Designing a minibinder for a peptidase A2 domain

A binder for this site must cover a mixed surface. Exposed β-strands present small hydrophobic and hydroxyl-bearing side chains, while acids and bases lie around them, some on a neighbouring helix. The chemical problem is to shield the nonpolar groups from water without leaving the polar ones short of partners. The target is a peptidase A2 domain-containing protein from the TACK group of archaea, and the binder is an 83-residue minibinder that meets it with helices 1 and 3.

Target sequence: MRIPCFFKPGIFEAAYLVAVLESKALGINGTVEFLVDTGASRTTICDKDAVRLGINFEKLEQLREGMLGIGGLVDAYLLKSVKLTFRREDGKTHVEHLDKIYVLKHAVLDERIRRIPSILGRDLLNKYAFVYDKRNETAYITDEEFLLTTR

Starting binder: QKNIDEDEFYDKVYDLIDKLAKKIVKKIEEEGIDIEEGLKELKKKAEEAAKKNFKNITKKDRKRLLEIAELIFLALVEDLEEQ

In silico complex, binder last:
Amino acid sequence: MRIPCFFKPGIFEAAYLVAVLESKALGINGTVEFLVDTGASRTTICDKDAVRLGINFEKLEQLREGMLGIGGLVDAYLLKSVKLTFRREDGKTHVEHLDKIYVLKHAVLDERIRRIPSILGRDLLNKYAFVYDKRNETAYITDEEFLLTTR
Amino acid sequence: QKNIDEDEFYDKVYDLIDKLAKKIVKKIEEEGIDIEEGLKELKKKAEEAAKKNFKNITKKDRKRLLEIAELIFLALVEDLEEQ
């Protein structure tokens, strides 16, 4: 199966995809637009998405060391046991369960930091092949082994 | 210029669609509305709200808006069926 991506221009030009994030523990559910990032070890929810989703930071464990982000070290919170639902190319859904993801909270929001997107990292991406073909305006993640067997 | 409008568009779209989808799925749960009719209503309301809140929505953005609406709707309906 394939989960299609789309390209966004701008300061964070990349392949993006949308998923539904659900946490029963926080009683939240909503859509999140993720930058697909093989350079990120961890999946993260950015400031603007956390606010929109109504994430209550008081219910989350704060990581003592924070996380390294685009703007330097940032406060990070642990969101355990989440469900991500993706749209497949055929219009059906695909579900992933993650033991944990991280929620970022920047102390100071300048214009660029306010626009930092949520990130889909290698904690999920390592299960898949990621195809990024900007020349043909095509990107997707897939579980198909077809690419590995056509040598 | 265009980048600012696009970012604002998607932030508002996700919030709007999430709220609409939750309302319609609640109607399915409480009033027994047919799931297919609920999805049609969601897509209609999402388009109406997008036209009301955003000028000159592109064909590409309209398609993506409807795909997002379907995605959140199906995720929430699946939760109902798991009860």
């Amino acid at each position: 199966m394939r989960i299609p991506c789309f390209f966004k221009p701008g300061i964070f030009e990349a392949a993006y995809l949308v998923a539904v994030l659900e946490s029963k523990a926080l009683g939240i559910n909503g859509t999140v637009e993720f930058l697909v990032d093989t350079g990120a070890s961890r999946t993260t929810i950015c400031d603007k998405d956390a606010v929109r989703l109504g994430i209550n930071f008081e219910k989350l464990e704060q990581l003592r060391e924070g996380m390294l982000g685009i703007g330097g070290l940032v406060d990070a919170y642990l969101l355990k046991s989440v469900k991500l639902t993706f749209r497949r190319e055929d219009g059906k859904t695909h579900v992933e369960h993650l033991d944990k993801i991280y929620v970022l909270k920047h102390a100071v929001l300048d214009e660029r930091i306010r626009r930092i997107p949520s990130i889909l990292g290698r904690d999920l991406l390592n299960k898949y092949a990621f195809v990024y073909d900007k020349r043909n305006e095509t990107a997707y993640i897939t579980d198909e082994e077809f690419l590995l067997t056509t040598r | 210029q265009k980048n600012i409008d696009e970012d604002e568009f998607y932030d508002k779209v996700y919030d709007l669609i999430d709220k609409l989808a939750k309302k319609i799925v609640k109607k399915i749960e409480e009033e027994g509305i047919d799931i297919e009719e609920g999805l049609k209503e969601l897509k209609k309301k999402a388009e109406e709200a997008a036209k009301k809140n955003f000028k000159n929505i592109t064909k590409k953005d309209r398609k993506r808006l409807l795909e997002i609406a379907e995605l959140i709707f199906l995720a929430l309906v699946e939760d109902l069926e798991e009860q």

All structures and binding effects described here are inferred by computation, not observed in experiments. Each candidate is made from, and compared with, the best design so far, called the template. Target residues are identified as such, and all others belong to the binder.

(1) With L76->I and D79->N, both in helix 3, predicted binding worsens sharply. L76 rests against target N29, which isoleucine only grazes. N79 hydrogen-bonds to target E22 and K83, removing a repulsion from the first but giving up a salt bridge to the second. Either the lost packing or the lost charge could be responsible.

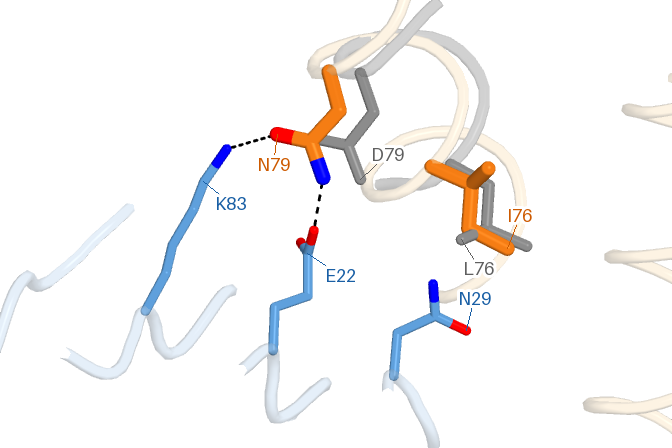
D79->N and L76->I beside target E22, N29 and K83, with old side chains gray, new ones orange and target residues blue. Here and below, any dashes link polar atoms that lie close in one sampled model; the discussion ignores those that don't recur across predictions.

(2) If L71->R and D79->E are introduced, the computed verdict is weaker binding. L71, in helix 3, lies across target V18, A19, V20, T85, F86 and R87. Arginine turns instead toward target F6, V18 and E33, forming a salt bridge with the last, and the binder shifts. E79 loses the bridge to target K83 yet stays near target E22. The new ion pair seems a poor exchange for broad nonpolar contact.

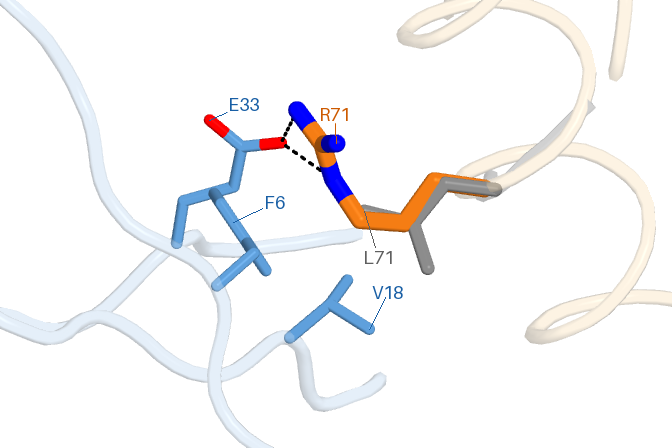
L71->R with target F6, V18 and E33, the old binder laid onto the new pose.

(3) The variant with D15->E, E78->D and E82->D is predicted to engage the target about as strongly as the template does. E15, in helix 1, keeps the contact with target R52. In helix 3, D78 gains a salt bridge to target K83, while D82 loses a marginal contact with it. All three edits conserve charge, which may explain the tolerance. The template is unchanged.

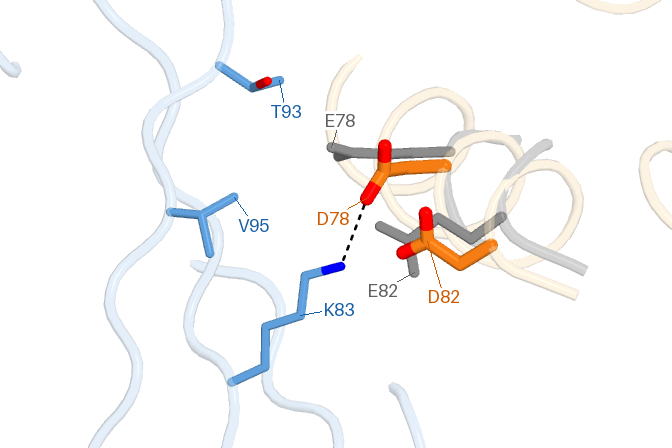
E78->D and E82->D near target K83, T93 and V95.

(4) Under Y14->L and L71->R, modelled binding is far worse, and no reliable binding geometry emerges. In the template, Y14 of helix 1 lays its ring against target V18 and E33 and hydrogen-bonds to E33. Leucine cannot make that bond, and arginine again puts a charge in place of the nonpolar L71, so both helices probably lose support.

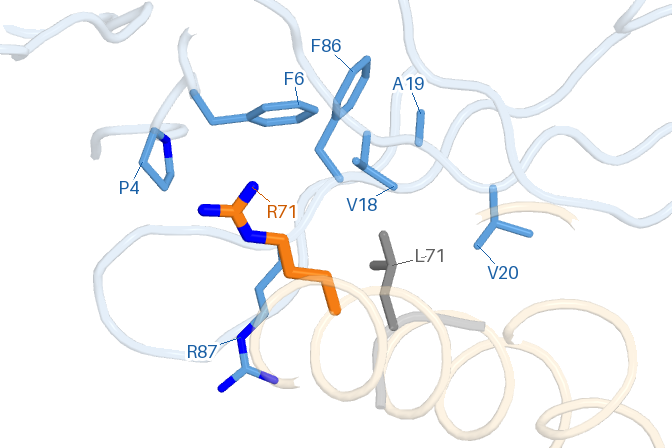
L71->R among target P4, F6, V18, A19, V20, F86 and R87.

(5) The variant carrying N3->R, D11->F and E67->Y is expected to bind much worse. Loop position 3 makes no lasting target contact in either form. F11, in helix 1, leans on target R52 but forfeits the salt bridge to target K48. Y67, in helix 3, reaches target P4 and F6 and bonds to the backbone of target R87, but cannot pair with its charge. Added aromatic surface apparently fails to replace these ion pairs.

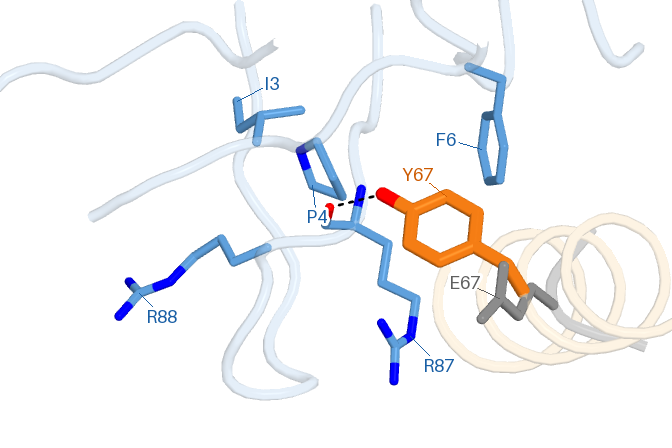
E67->Y with target I3, P4, F6, R87 and R88.

(6) For K22->Q and I68->V, the prediction is that binding improves. Q22, in helix 1, keeps a hydrogen bond to target N29, though it loses the lysine's backbone bond and packing there. V68, in helix 3, retains contact with target V18 and adds target T31, and elsewhere D5 pairs with target R115. The smaller side chain may seat better on the strands, but neither edit is tested alone. This candidate becomes the template.

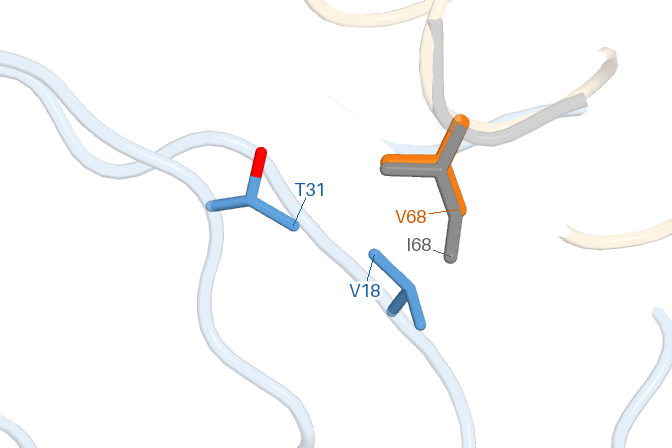
I68->V against target V18 and T31.

(7) If E67->R and I72->V are made, the predicted result is a large impairment. R67 faces target R87 with the same charge, so attraction becomes repulsion. V72, also in helix 3, still touches target V20, but Q22 and L76 lose target N29, and V68 loses target T31. The charge reversal is the likelier cause, although the smaller valine may contribute.

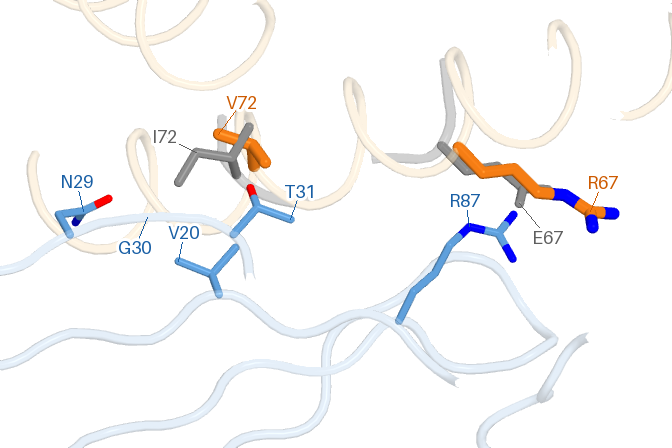
I72->V and E67->R with target V20, N29, G30, T31 and R87.

(8) The variant with V13->M, I72->M and E82->A engages the target more strongly than the template in the model. Where I72 meets only target V20, the longer, flexible methionine also covers target N29, G30 and T31. Position 13, in helix 1, stays out of steady contact, and A82 surrenders a salt bridge that E82 makes to target K83 in the template. M72 offers the clearest explanation, though it is not isolated. All three edits pass into the new template.

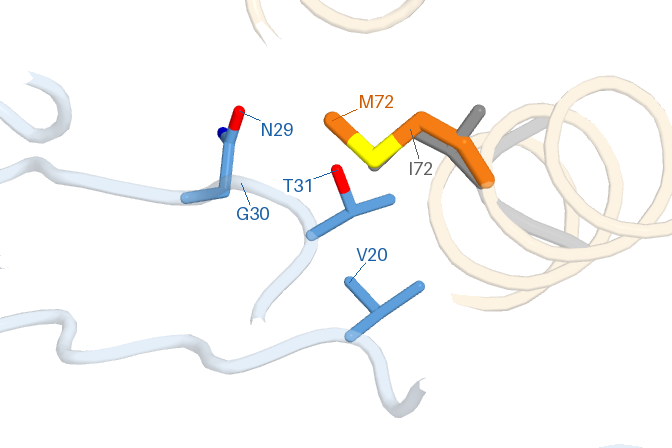
I72->M over target V20, N29, G30 and T31.

(9) Under Q22->N, L74->P and L76->W, predicted binding is far worse, with no dependable placement of the binder. Q22 and L76 both meet target N29 in the template, and L74 rests on target T93. Asparagine shortens one side chain, tryptophan greatly enlarges another, and proline probably distorts helix 3 by removing a backbone hydrogen bond.

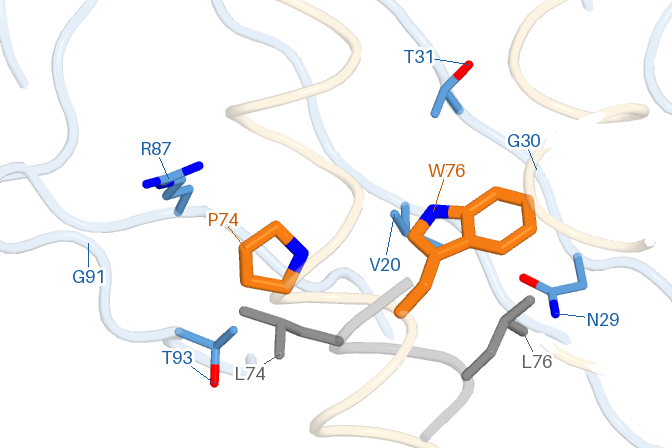
L76->W and L74->P with target V20, N29, G30, T31, R87, G91 and T93.

(10) The D18->Q, L74->Q and D79->N variant is computed to bind much less well. D18, in helix 1, lies against target G30 and T31, hydrogen-bonds to the backbone and side chain of T31, and pairs with target R52. Glutamine abandons this network for target N29. Q74 adds a bond to the backbone of target G91, while N79 again trades its salt bridge for hydrogen bonds. The neutral amides seem unable to stand in for the acids.

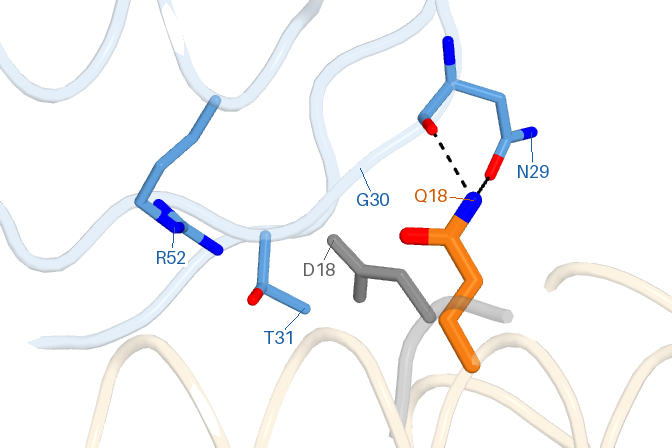
D18->Q near target N29, G30, T31 and R52.

(11) With D7->Q, L76->M and D79->M, modelled binding falls steeply, and the complex cannot be placed with confidence. The edits remove the acids that pair with target K8 (D7, in helix 1) and K83 (D79), and alter the side chain beside target N29. Losing salt bridges at both ends of the interface is a plausible cause.

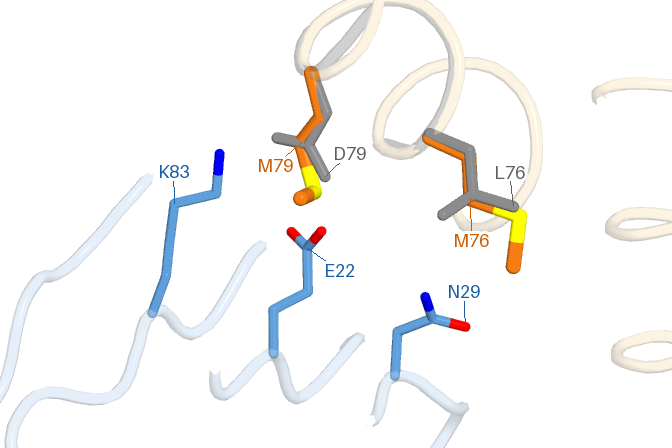
D79->M and L76->M with target E22, N29 and K83, the variant laid onto the earlier design's pose.

(12) If E8->S, D15->N and L74->F are introduced, binding is expected to weaken. Position 8, in helix 1, has no persistent contact before or after. N15 only brushes target R52, and F74 makes less contact with target T93 than leucine does. Both contacts thin out, showing that a larger side chain need not cover more of the target.

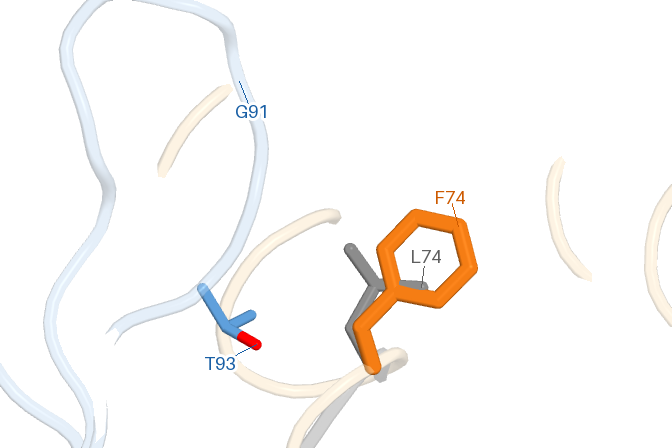
L74->F beside target G91 and T93.

(13) The variant with E8->K, D15->N and L71->I is predicted to engage the target far less strongly than the template. The new lysine pairs with target E111, and N15 still touches target R52. I71, however, keeps only target V20 and R87, losing target A19, T85 and F86. Since leucine and isoleucine are isomers, this suggests that shape matters here as well as hydrophobicity.

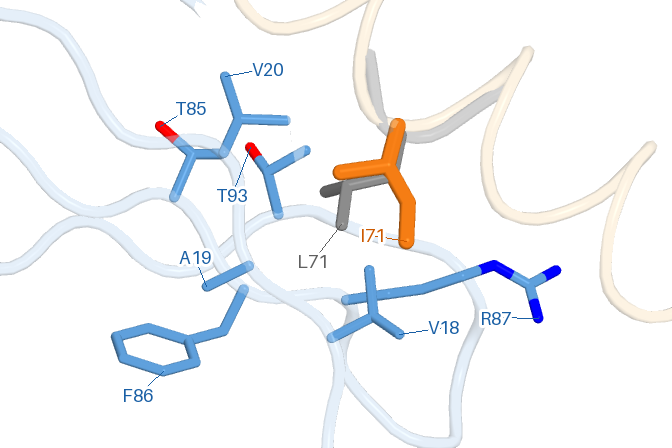
L71->I among target V18, A19, V20, T85, F86, R87 and T93.

(14) Under D11->Y and V68->Q, computed binding is worse. Y11 lies against target K48 and R52 and hydrogen-bonds to target D49, relieving a repulsion but losing the salt bridge to K48. Q68 keeps the valine's contacts and adds a bond to target T31, while M72 withdraws from target G30 and T31. The new hydrogen bonds apparently do not cover these losses.

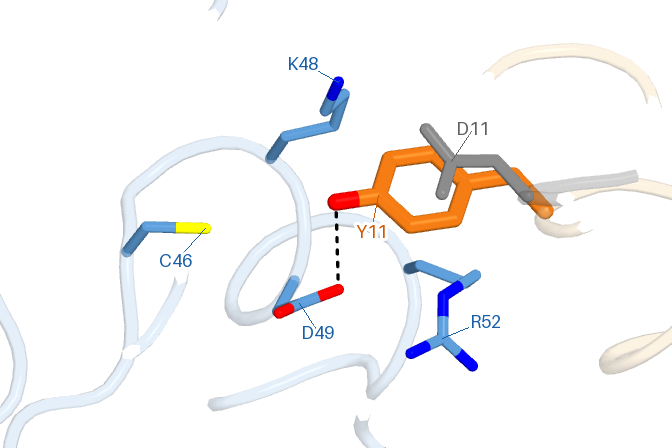
D11->Y with target C46, K48, D49 and R52.

(15) The E8->L, E67->K and E78->D variant is predicted to bind far worse, and its position on the target is unresolved. In the template, E8 has no steady partner, E67 pairs with target R87, and E78 hydrogen-bonds to target T93. Aspartate at 78 is tolerated in candidate 3, so suspicion falls on the positive charge at 67, as in candidate 7.

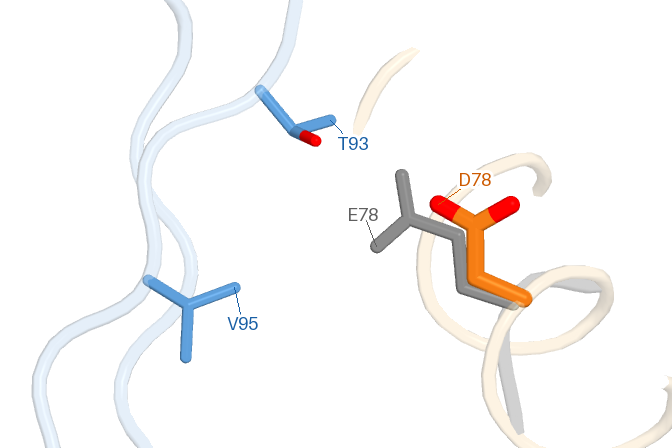
E78->D near target T93 and V95, the variant laid onto the earlier design's pose.

(16) For D11->S, Y14->E and R64->N, predicted binding deteriorates severely, leaving no trustworthy model of the complex. Serine cannot form the salt bridge to target K48. Glutamate replaces the ring beside target E33 with a charge likely to repel it, and asparagine shortens the helix 3 side chain that lies on target F6. Any of these could contribute.

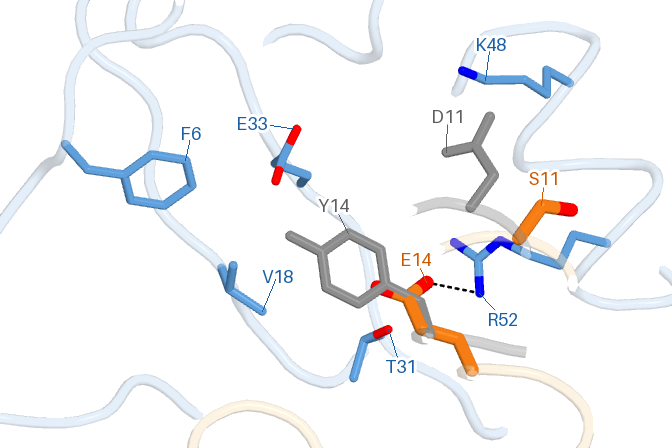
Y14->E and D11->S with target F6, V18, T31, E33, K48 and R52.

(17) If D18->Q, E67->W and L74->V are made, the modelled verdict is much weaker binding. W67 spreads over target P4, F6, R87, R88 and E89, with a backbone hydrogen bond to R87 but no salt bridge. Q18 merely skims target N29, G30 and T31, while V74 keeps target T93. As in candidate 5, a wide aromatic contact does not rescue a design stripped of two well-placed acids.

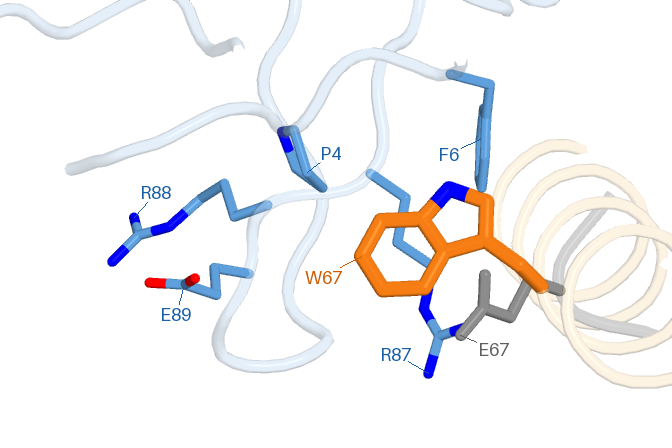
E67->W across target P4, F6, R87, R88 and E89.

(18) The variant with Y14->W, R64->P and E78->Y is expected to hold the target far less strongly than the template, and it finds no convincing orientation. Tryptophan lacks the hydroxyl that bonds to target E33. Proline removes the arginine from target F6 and may strain helix 3, and tyrosine replaces the acid bonded to target T93. The effects cannot be separated.

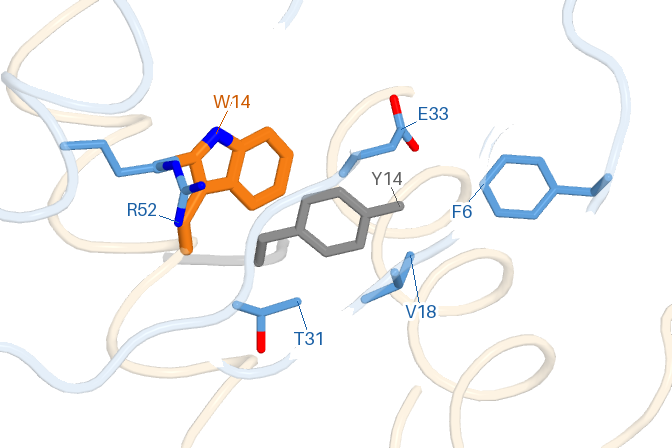
Y14->W with target F6, V18, T31, E33 and R52.

(19) Under V68->T and M72->K, predicted binding is essentially unaffected. T68 only grazes target V18 and T31, whereas K72 still lies on target V20 and hydrogen-bonds to target N29. Q22 loses its bond to that residue, and D15 replaces D18 as the ionic partner of target R52. Gains may offset losses, but the contacts do not settle this. The template is retained.

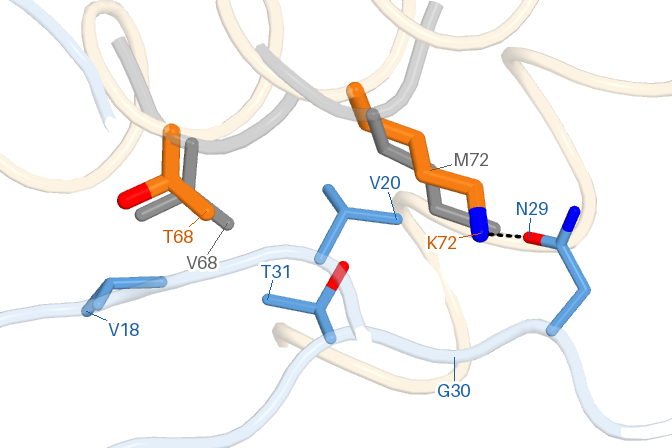
M72->K and V68->T with target V18, V20, N29, G30 and T31.

The best design overall is candidate 8, which carries V13->M, K22->Q, I68->V, I72->M and E82->A. It is predicted to bind better than the starting design, with a confidently modelled interface.

Final binder: QKNIDEDEFYDKMYDLIDKLAQKIVKKIEEEGIDIEEGLKELKKKAEEAAKKNFKNITKKDRKRLLEVAELMFLALVEDLEAQ

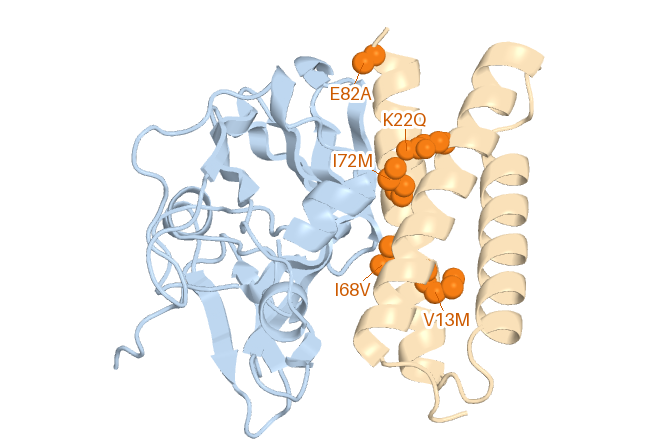
The whole final complex, with the target pale blue, the binder pale orange and the side chains that differ from the start shown as orange spheres.

The predictions favor a closely fitted nonpolar centre surrounded by acids, although every candidate combines edits, so preferences at single positions remain inferences. On helix 3, the centre calls for leucine at 71, over target V20 and T85 to R87, with A75 alongside and leucines at 74 and 76 against target T93 and N29. Valine at 68 and methionine at 72 suit the surface around target T31, though threonine and lysine are tolerated there as a pair. On helix 1, the favored residues are tyrosine at 14, for target V18 and E33, and glutamine at 22, for target N29.

Around this centre, the predictions favor D18 for target T31 and R52, E67 for target R87, and D7, D11 and D79 for target K8, K48 and K83. The acid at 82 appears dispensable. They argue against a positive charge at 67, arginine or isoleucine at 71, proline within helix 3, and trading a paired acid at the other positions for an amide or an aromatic ring, even when the replacement touches more of the target.